# A nanobody against the Clp protease adapter ClpS

The target is the ATP-dependent Clp protease adapter ClpS from the Rhizobium/Agrobacterium group.

Target sequence: MANQVGLKQQTATKPKVERPKLYKVLLHNDDYTPREFVVLVLKVVFRMGEEASQKVMITAHRMGSCVVVVCPKDVAETKVTEAMDLAKDAEFPLMFTAEPEE

Starting nanobody, numbered sequentially along the chain: QVQLVESGGGLVQAGDSLRLACAASGITVNDYTMGWFRQAPGKEREYIARIIRYVDYAYYADSVKGRYTISRDNAKNTAYLQMNSLKPEDTANYYCAAAGPGRRGKIESSYDYWGQGTQVTVSS

Here is the predicted structure of the unmutated complex.
């Protein structure tokens, strides 16, 4: 008679690490949205300071787009929606997008 | 119940300034695009200015650009219209209005709430 005494099936599982996928929020250049409005949106929606907002706006103008922030998907989508709604209210074609980082 | 109450109208001479106020209750002005319209006797109501919700970005009709400034004071829950260099043709009943998100700010039907108006009369 064989007793299996004290065998505790321990799965040595690492906790599943569910890192949130990070998303880049991009500001895209356009020829119609005033620079002043772009800066205001960056300051209000993305809580950026004046100097950083100006640099992002200038970079988007020069390069066609600029990364504004990298954050989890839900946050990125919320920020894009908020920014796009303000652009719609102001009747500007200002565009923000969110895309996976790598 | 939403109320918009305009004040500050009156009789002034050409070249004078006036400041109109639009005190709001039942809404938070920062959540709305606030607009000003006017109606002169015998004319259709005319869009004159708006300030976009959340941001301090303002638009003006060509007839008042450079002379009028729209602003808001969130602590007082009030929008303002500063009118400088007034002309007799600025004589009108002035209306404050508020539009929720996603509305086009030049169009009267985009505004959900309206004040009763305040008269501005500019004499020569």
């Amino acid at each position: 008679m064989a007793n299996q005494v004290g065998l505790k099936q321990q799965t040595a599982t690492k906790p599943k690490v569910e890192r949130p996928k990070l998303y880049k929020v991009l500001l895209h250049n356009d020829d119609y949205t005033p620079r002043e409005f772009v800066v205001l949106v960056l300051k209000v929606v993305f809580r950026m300071g004046e100097e950083a907002s100006q640099k992002v706006m200038i970079t988007a103008h020069r390069m066609g787009s600029c990364v504004v922030v990298v954050c989890p998907k839900d946050v990125a989508e919320t920020k894009v929606t908020e920014a796009m709604d303000l652009a719609k209210d102001a009747e500007f074609p200002l565009m923000f997008t969110a895309e996976p980082e790598e | 119940q939403v109320q918009l109450v305009e004040s500050g109208g009156g009789l002034v001479q050409a070249g004078d300034s006036l400041r109109l106020a639009c005190a709001a209750s039942g809404i938070t002005v920062n959540d709305y695009t606030m607009g000003w319209f006017r109606q002169a006797p015998g004319k259709e109501r005319e869009y004159i200015a708006r300030i976009i919700r959340y941001v301090d970005y303002a638009y003006y009709a060509d007839s008042v650009k450079g002379r009028y400034t729209i602003s808001r004071d969130n602590a007082k829950n009030t929008a303002y219209l500063q009118m400088n260099s007034l002309k007799p043709e600025d004589t009108a009943n002035y209306y404050c209005a508020a539009a929720g998100p996603g509305r086009r700010g030049k169009i009267e039907s985009s505004y959900d709430y309206w004040g009763q108006g305040t008269q501005v009369t500019v004499s020569s």

However plausible, the structures and binding effects described here are predictions, not measurements.

## CDR2 and the target's helices

If the binder receives p.Tyr57Asp/p.Gly102Ala/p.Arg103Gln, predicted binding falls sharply. Its Tyr57 originally lies against target Glu36, Phe37, Leu40 and Phe92, and its Gly102 backbone hydrogen-bonds to target Asp89. The variant cannot be placed reliably. Aspartate probably suits a greasy patch beside a glutamate poorly, but the trial isolates no mutation.

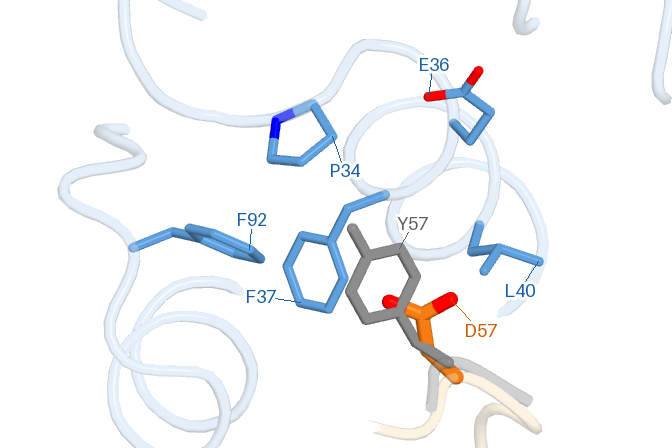
The p.Tyr57Asp site, with the old side chain gray, the new one orange, and target Pro34, Glu36, Phe37, Leu40 and Phe92 blue. Each close-up shows one of several predicted models, with close polar atoms joined by dashes; the text follows the consensus of the predictions, so the two can differ.

The next trial tests p.Tyr54Lys. The predicted verdict is a large gain, making this the best design so far. Both side chains rest on target Leu86, so the contacts do not explain the improvement.

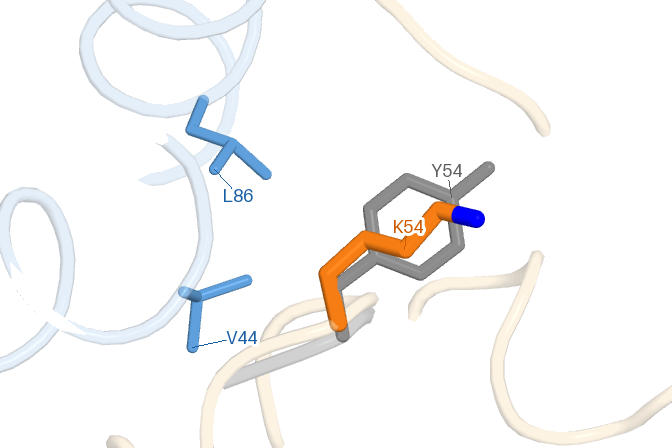
Binder p.Tyr54Lys beside target Val44 and Leu86.

Between the best design so far and its p.Arg53His/p.Tyr59Glu/p.Gly102Ala/p.Gly105Ala variant, the former is predicted to bind far better. Binder His53 offers target Asp89 a hydrogen bond in place of arginine's salt bridge. Binder Glu59 gives up tyrosine's packing against target Ala90 and Phe92 and its hydrogen bond to the Ala90 backbone. Both mutations make the binder less positive, which may be costly on this acidic surface.

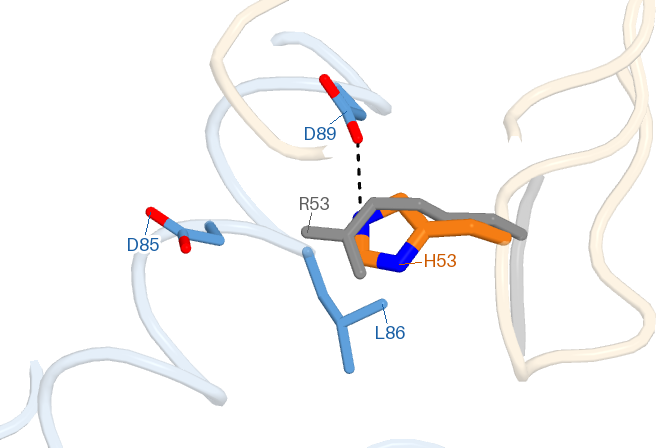
Binder p.Arg53His with target Asp85, Leu86 and Asp89.

In the calculations, p.Arg53His/p.Asp56Glu/p.Tyr59Thr weakens binding. The salt bridge to target Asp89 again becomes a hydrogen bond, and the binder's short Thr59 finds no lasting partner. Binder position 56 only grazes target Leu40 either way, so positions 53 and 59 are the likelier causes.

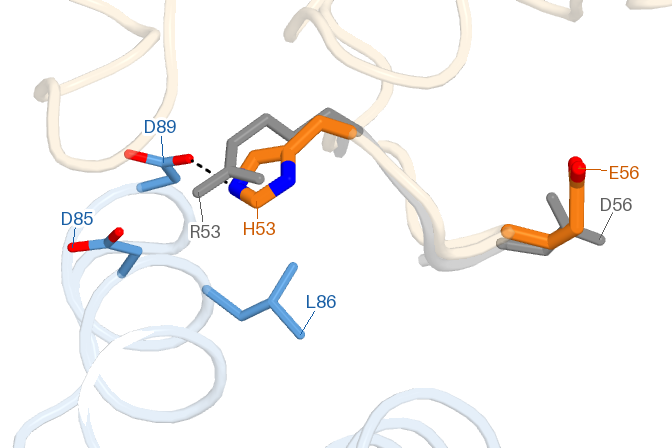
Binder p.Arg53His/p.Asp56Glu with target Asp85, Leu86 and Asp89.

For predicted binding, p.Ile52Arg/p.Tyr59Ile/p.Pro101His is very harmful. Beforehand, binder Ile52 sits against target Asp89 and Ala90; afterwards, no dependable arrangement of the complex emerges. Crowding by arginine and loss of the ring at position 59 are both possible reasons.

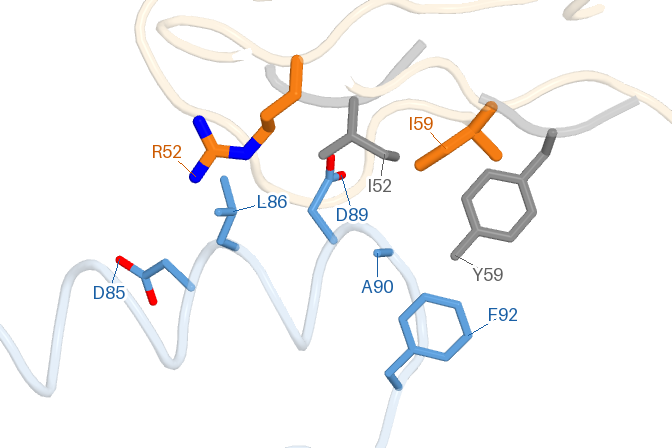
Binder p.Ile52Arg/p.Tyr59Ile near target Asp89, Ala90 and Phe92.

If p.Lys54Leu/p.Tyr57Arg/p.Arg104Tyr is applied, binding is expected to stay about level, and the mutations are not kept. Of tyrosine's partners, binder Arg57 retains only target Leu40. Meanwhile, binder Leu54 reaches target Val44, and binder Tyr104 settles against target Lys88 and Glu91. The new packing may offset the loss.

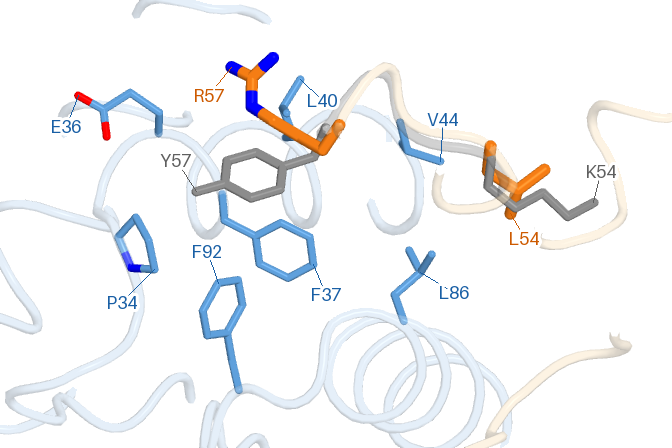
Binder p.Lys54Leu/p.Tyr57Arg among target Phe37, Leu40, Val44, Leu86 and Phe92.

## The target surface from Asp85 to Phe92

Next comes p.Tyr59Phe/p.Pro101Lys/p.Arg103Lys. The computed verdict is a gain, and all three mutations are carried forward. Where proline merely brushes target Asp89, binder Lys101 forms a salt bridge with target Asp85, a plausible but unisolated source of the gain. Binder Phe59 still covers target Ala90 and Phe92, suggesting that tyrosine's hydrogen bond is dispensable. Binder Lys103 remains peripheral, while binder Arg50 loses its salt bridge to target Glu91.

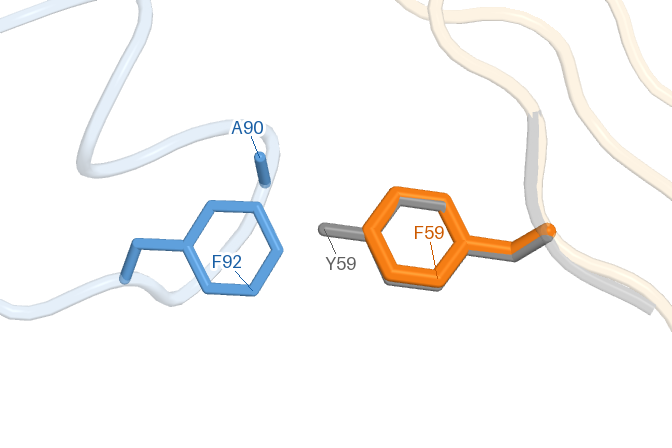
Binder p.Tyr59Phe beside target Ala90 and Phe92.

Of the best design so far and its p.Val29Ile/p.Arg104Tyr/p.Ser109Glu variant, neither is clearly the better predicted binder, so the design stands. Binder Tyr104 lies against target Glu91, which arginine hardly reaches, while binder positions 29 and 109 make no lasting contact. Added packing does not guarantee a gain.

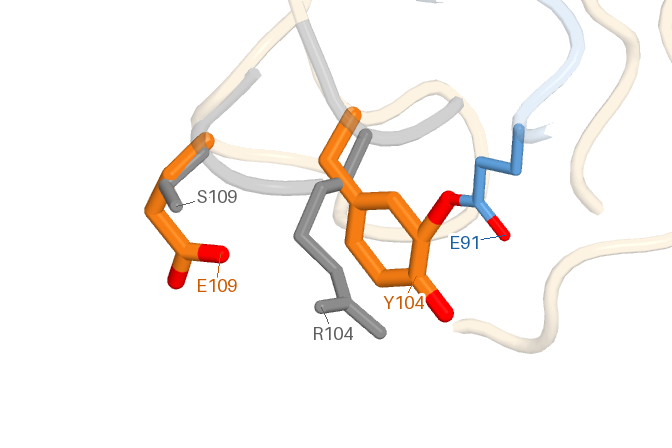
Binder p.Arg104Tyr/p.Ser109Glu with target Glu91.

In the calculations, p.Arg104Tyr/p.Ile107Ser/p.Ser109Glu/p.Tyr111Phe strengthens binding, and this variant becomes the best design so far. Binder Tyr104 now meets target Asp89 as well as Glu91, and binder Arg50 regains its salt bridge to Glu91. The other mutated residues have no stable target contact. Since the preceding trial shares Tyr104 and Glu109, the difference may lie in Ser107 or Phe111 adjusting the loop, or in keeping Val29.

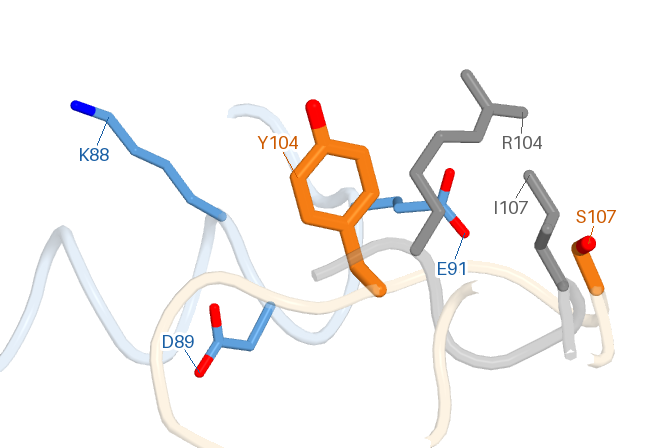
Binder p.Arg104Tyr/p.Ile107Ser with target Lys88, Asp89 and Glu91.

For modelled binding, p.Ile52Phe/p.Asp56Ile/p.Lys101Gly is severely damaging, and the binder's placement becomes uncertain. Glycine cannot maintain lysine's salt bridge with target Asp85, and phenylalanine may be too bulky where isoleucine meets target Ala90. Their effects cannot be separated from that of position 56.

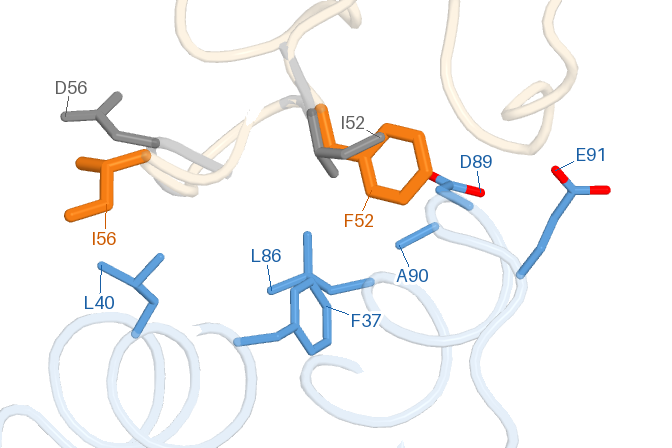
Binder p.Ile52Phe/p.Asp56Ile, laid onto the earlier design's pose, near target Phe37, Leu40, Asp89 and Ala90.

## The patch around target Phe37

If p.Tyr57Ser/p.Gly102His/p.Gly105His is introduced, predicted binding drops steeply. Binder Tyr57 by now spans target Pro34, Glu36, Phe37, Leu40 and Phe92, whereas the small serine reaches only Phe37. Binder His102 keeps the backbone hydrogen bond to target Asp89 and adds a bond to Asp85, but binder Arg50 loses its salt bridge. The shrunken contact at position 57 probably contributes.

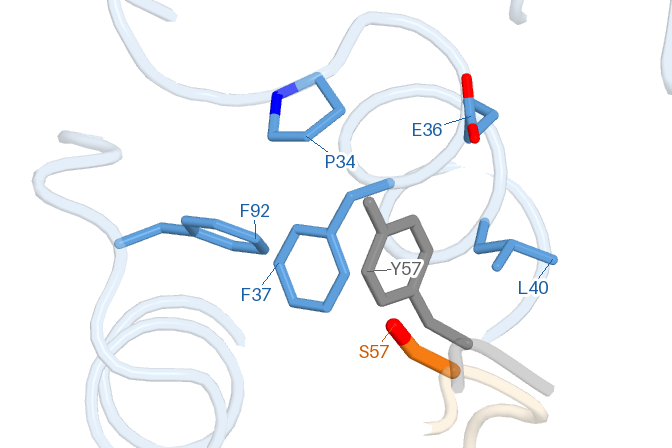
Binder p.Tyr57Ser facing target Pro34, Glu36, Phe37, Leu40 and Phe92.

The following trial takes p.Tyr57Lys alone. The predicted verdict is a large loss. Lysine forms a salt bridge with target Glu36 and still touches Phe37 and Phe92, but lets go of Pro34 and Leu40. Broad coverage by a ring appears to be worth more here than a charge pair.

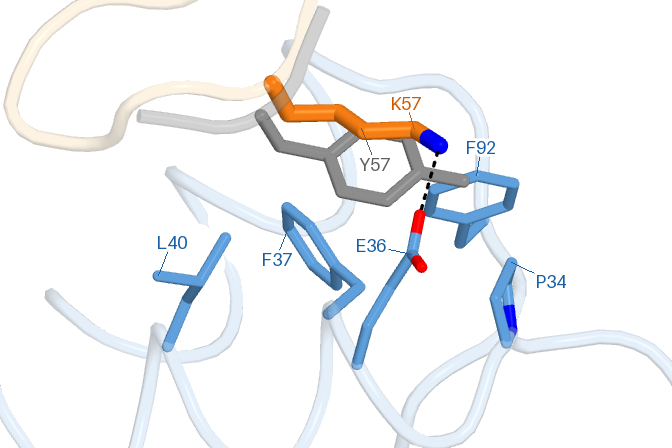
Binder p.Tyr57Lys facing target Pro34, Glu36, Phe37, Leu40 and Phe92.

## Around target Leu86, Asp89 and Glu91

Between the best design so far and its p.Tyr104Phe variant, the predictions favor neither, and tyrosine stays. Both rings lie against target Asp89 and Glu91, so the hydroxyl seems to add little.

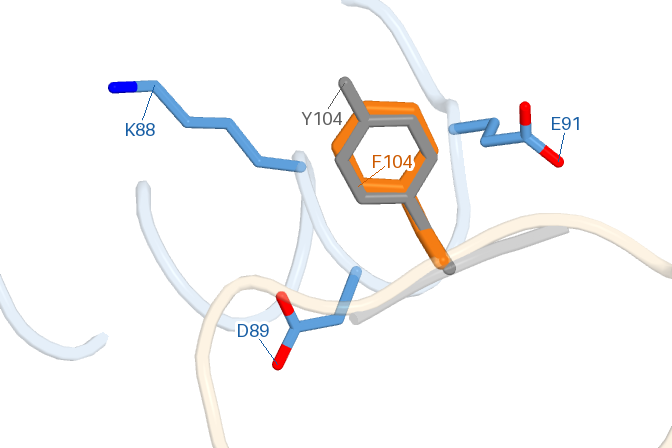
Binder p.Tyr104Phe near target Lys88, Asp89 and Glu91.

In the calculations, p.Arg53Gln weakens binding. Glutamine still rests on target Leu86 but replaces the salt bridge to Asp89 with a hydrogen bond. Elsewhere, hydrogen bonds appear and some packing disappears. The result suggests that positive charge matters here, consistent with both histidine variants.

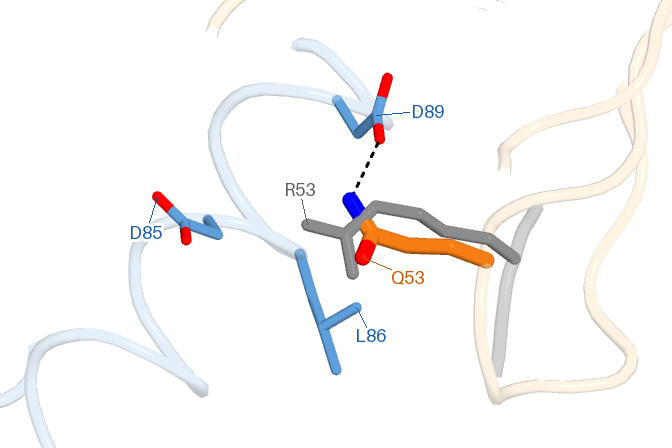
Binder p.Arg53Gln with target Asp85, Leu86 and Asp89.

For predicted binding, p.Lys54Leu is inconsequential, and lysine stays. Either residue leans on target Leu86. Because uncharged leucine does about as well, the earlier gain may owe more to exchanging a ring for an aliphatic chain than to adding charge.

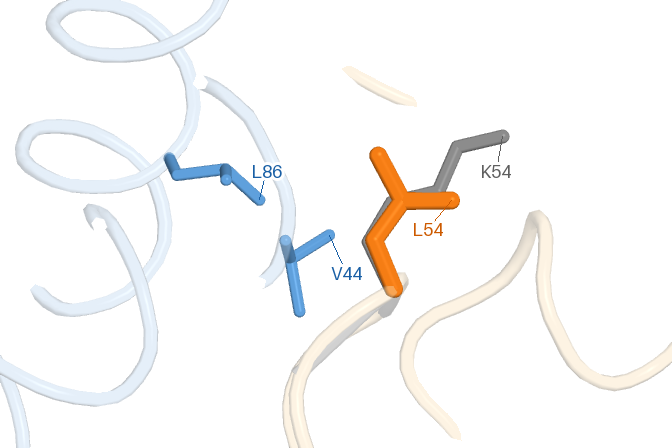
Binder p.Lys54Leu beside target Val44 and Leu86.

If p.Gly105Phe is applied, binding is expected to go down. Glycine skims target Glu91, while phenylalanine finds no steady partner. Binder Arg50 loses its salt bridge and binder Tyr104 leaves target Asp89, perhaps because the loop needs glycine's small size or flexibility.

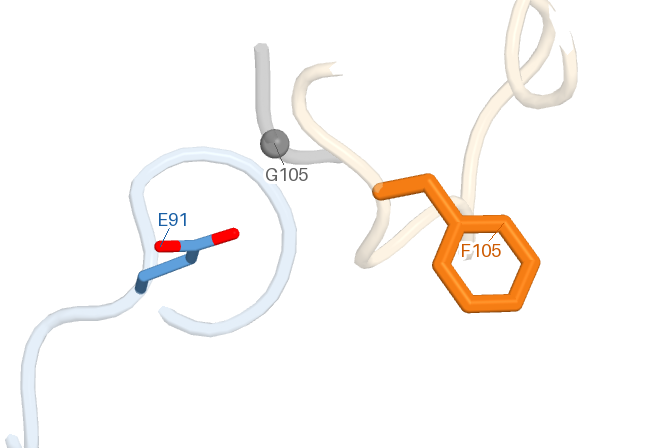
Binder p.Gly105Phe with target Glu91.

Another trial combines p.Ile52Pro/p.Asp56Ala/p.Tyr104Phe. The computed verdict is a large loss. Binder Pro52 still meets target Ala90, binder Phe104 exchanges target Glu91 for Lys88, and binder Val55 parts from target Val44. These modest shifts hardly explain so large an effect. Phe104 is neutral alone, which points toward positions 52 and 56; proline may distort the CDR2 backbone.

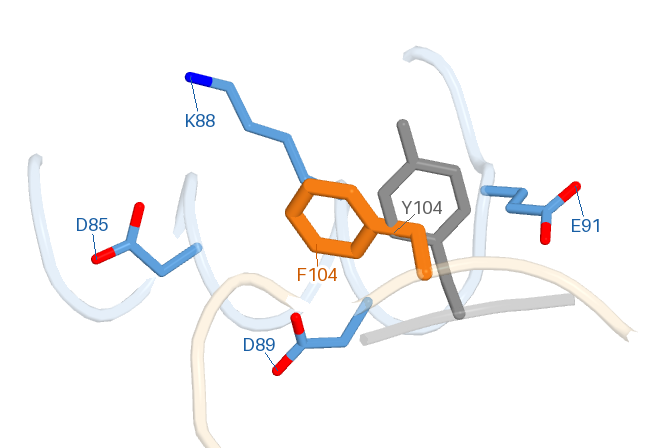
Binder p.Tyr104Phe with target Asp85, Lys88, Asp89 and Glu91.

## The whole interface

The best design overall carries p.Tyr54Lys/p.Tyr59Phe/p.Pro101Lys/p.Arg103Lys/p.Arg104Tyr/p.Ile107Ser/p.Ser109Glu/p.Tyr111Phe. It is predicted to bind far better than the starting nanobody, through a confidently modelled interface.

Final sequence: QVQLVESGGGLVQAGDSLRLACAASGITVNDYTMGWFRQAPGKEREYIARIIRKVDYAFYADSVKGRYTISRDNAKNTAYLQMNSLKPEDTANYYCAAAGKGKYGKSEESFDYWGQGTQVTVSS

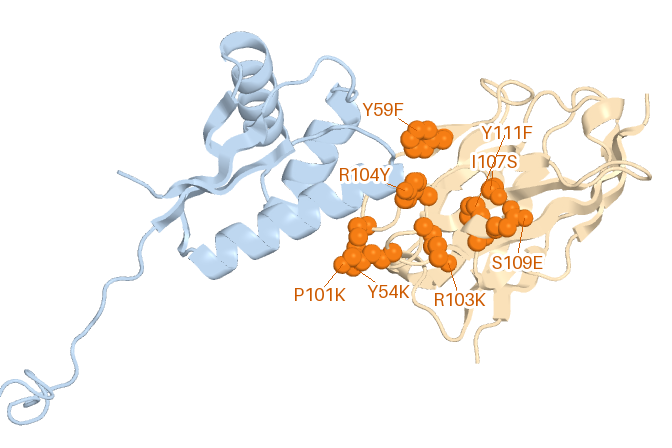
The final complex, with the target pale blue, the binder pale orange and side chains that differ from the start as orange spheres.

The predictions favor a binder that covers the target's hydrophobic residues with CDR2 and meets its aspartates with positive charge. Coverage comes from Tyr57 on the patch around target Phe37, an aromatic residue at 59 over target Ala90 and Phe92, and lysine or leucine at 54 against target Leu86, supported by binder Ile52 and Val55. Binder Arg53 and Lys101 pair with target Asp89 and Asp85, respectively. Binder Arg50 pairs with target Glu91, although one gain comes despite losing that bridge. In CDR3, the favored design has glycine at 102 and 105 and a ring at 104, where tyrosine and phenylalanine serve alike.

The clearest things to avoid, each isolated by a single mutation, are tyrosine at 54, lysine at 57, glutamine at 53 and phenylalanine at 105. The predictions also disfavor replacing Ile52, putting a small polar residue at 57 or removing the ring at 59, though that evidence comes only from combined mutations.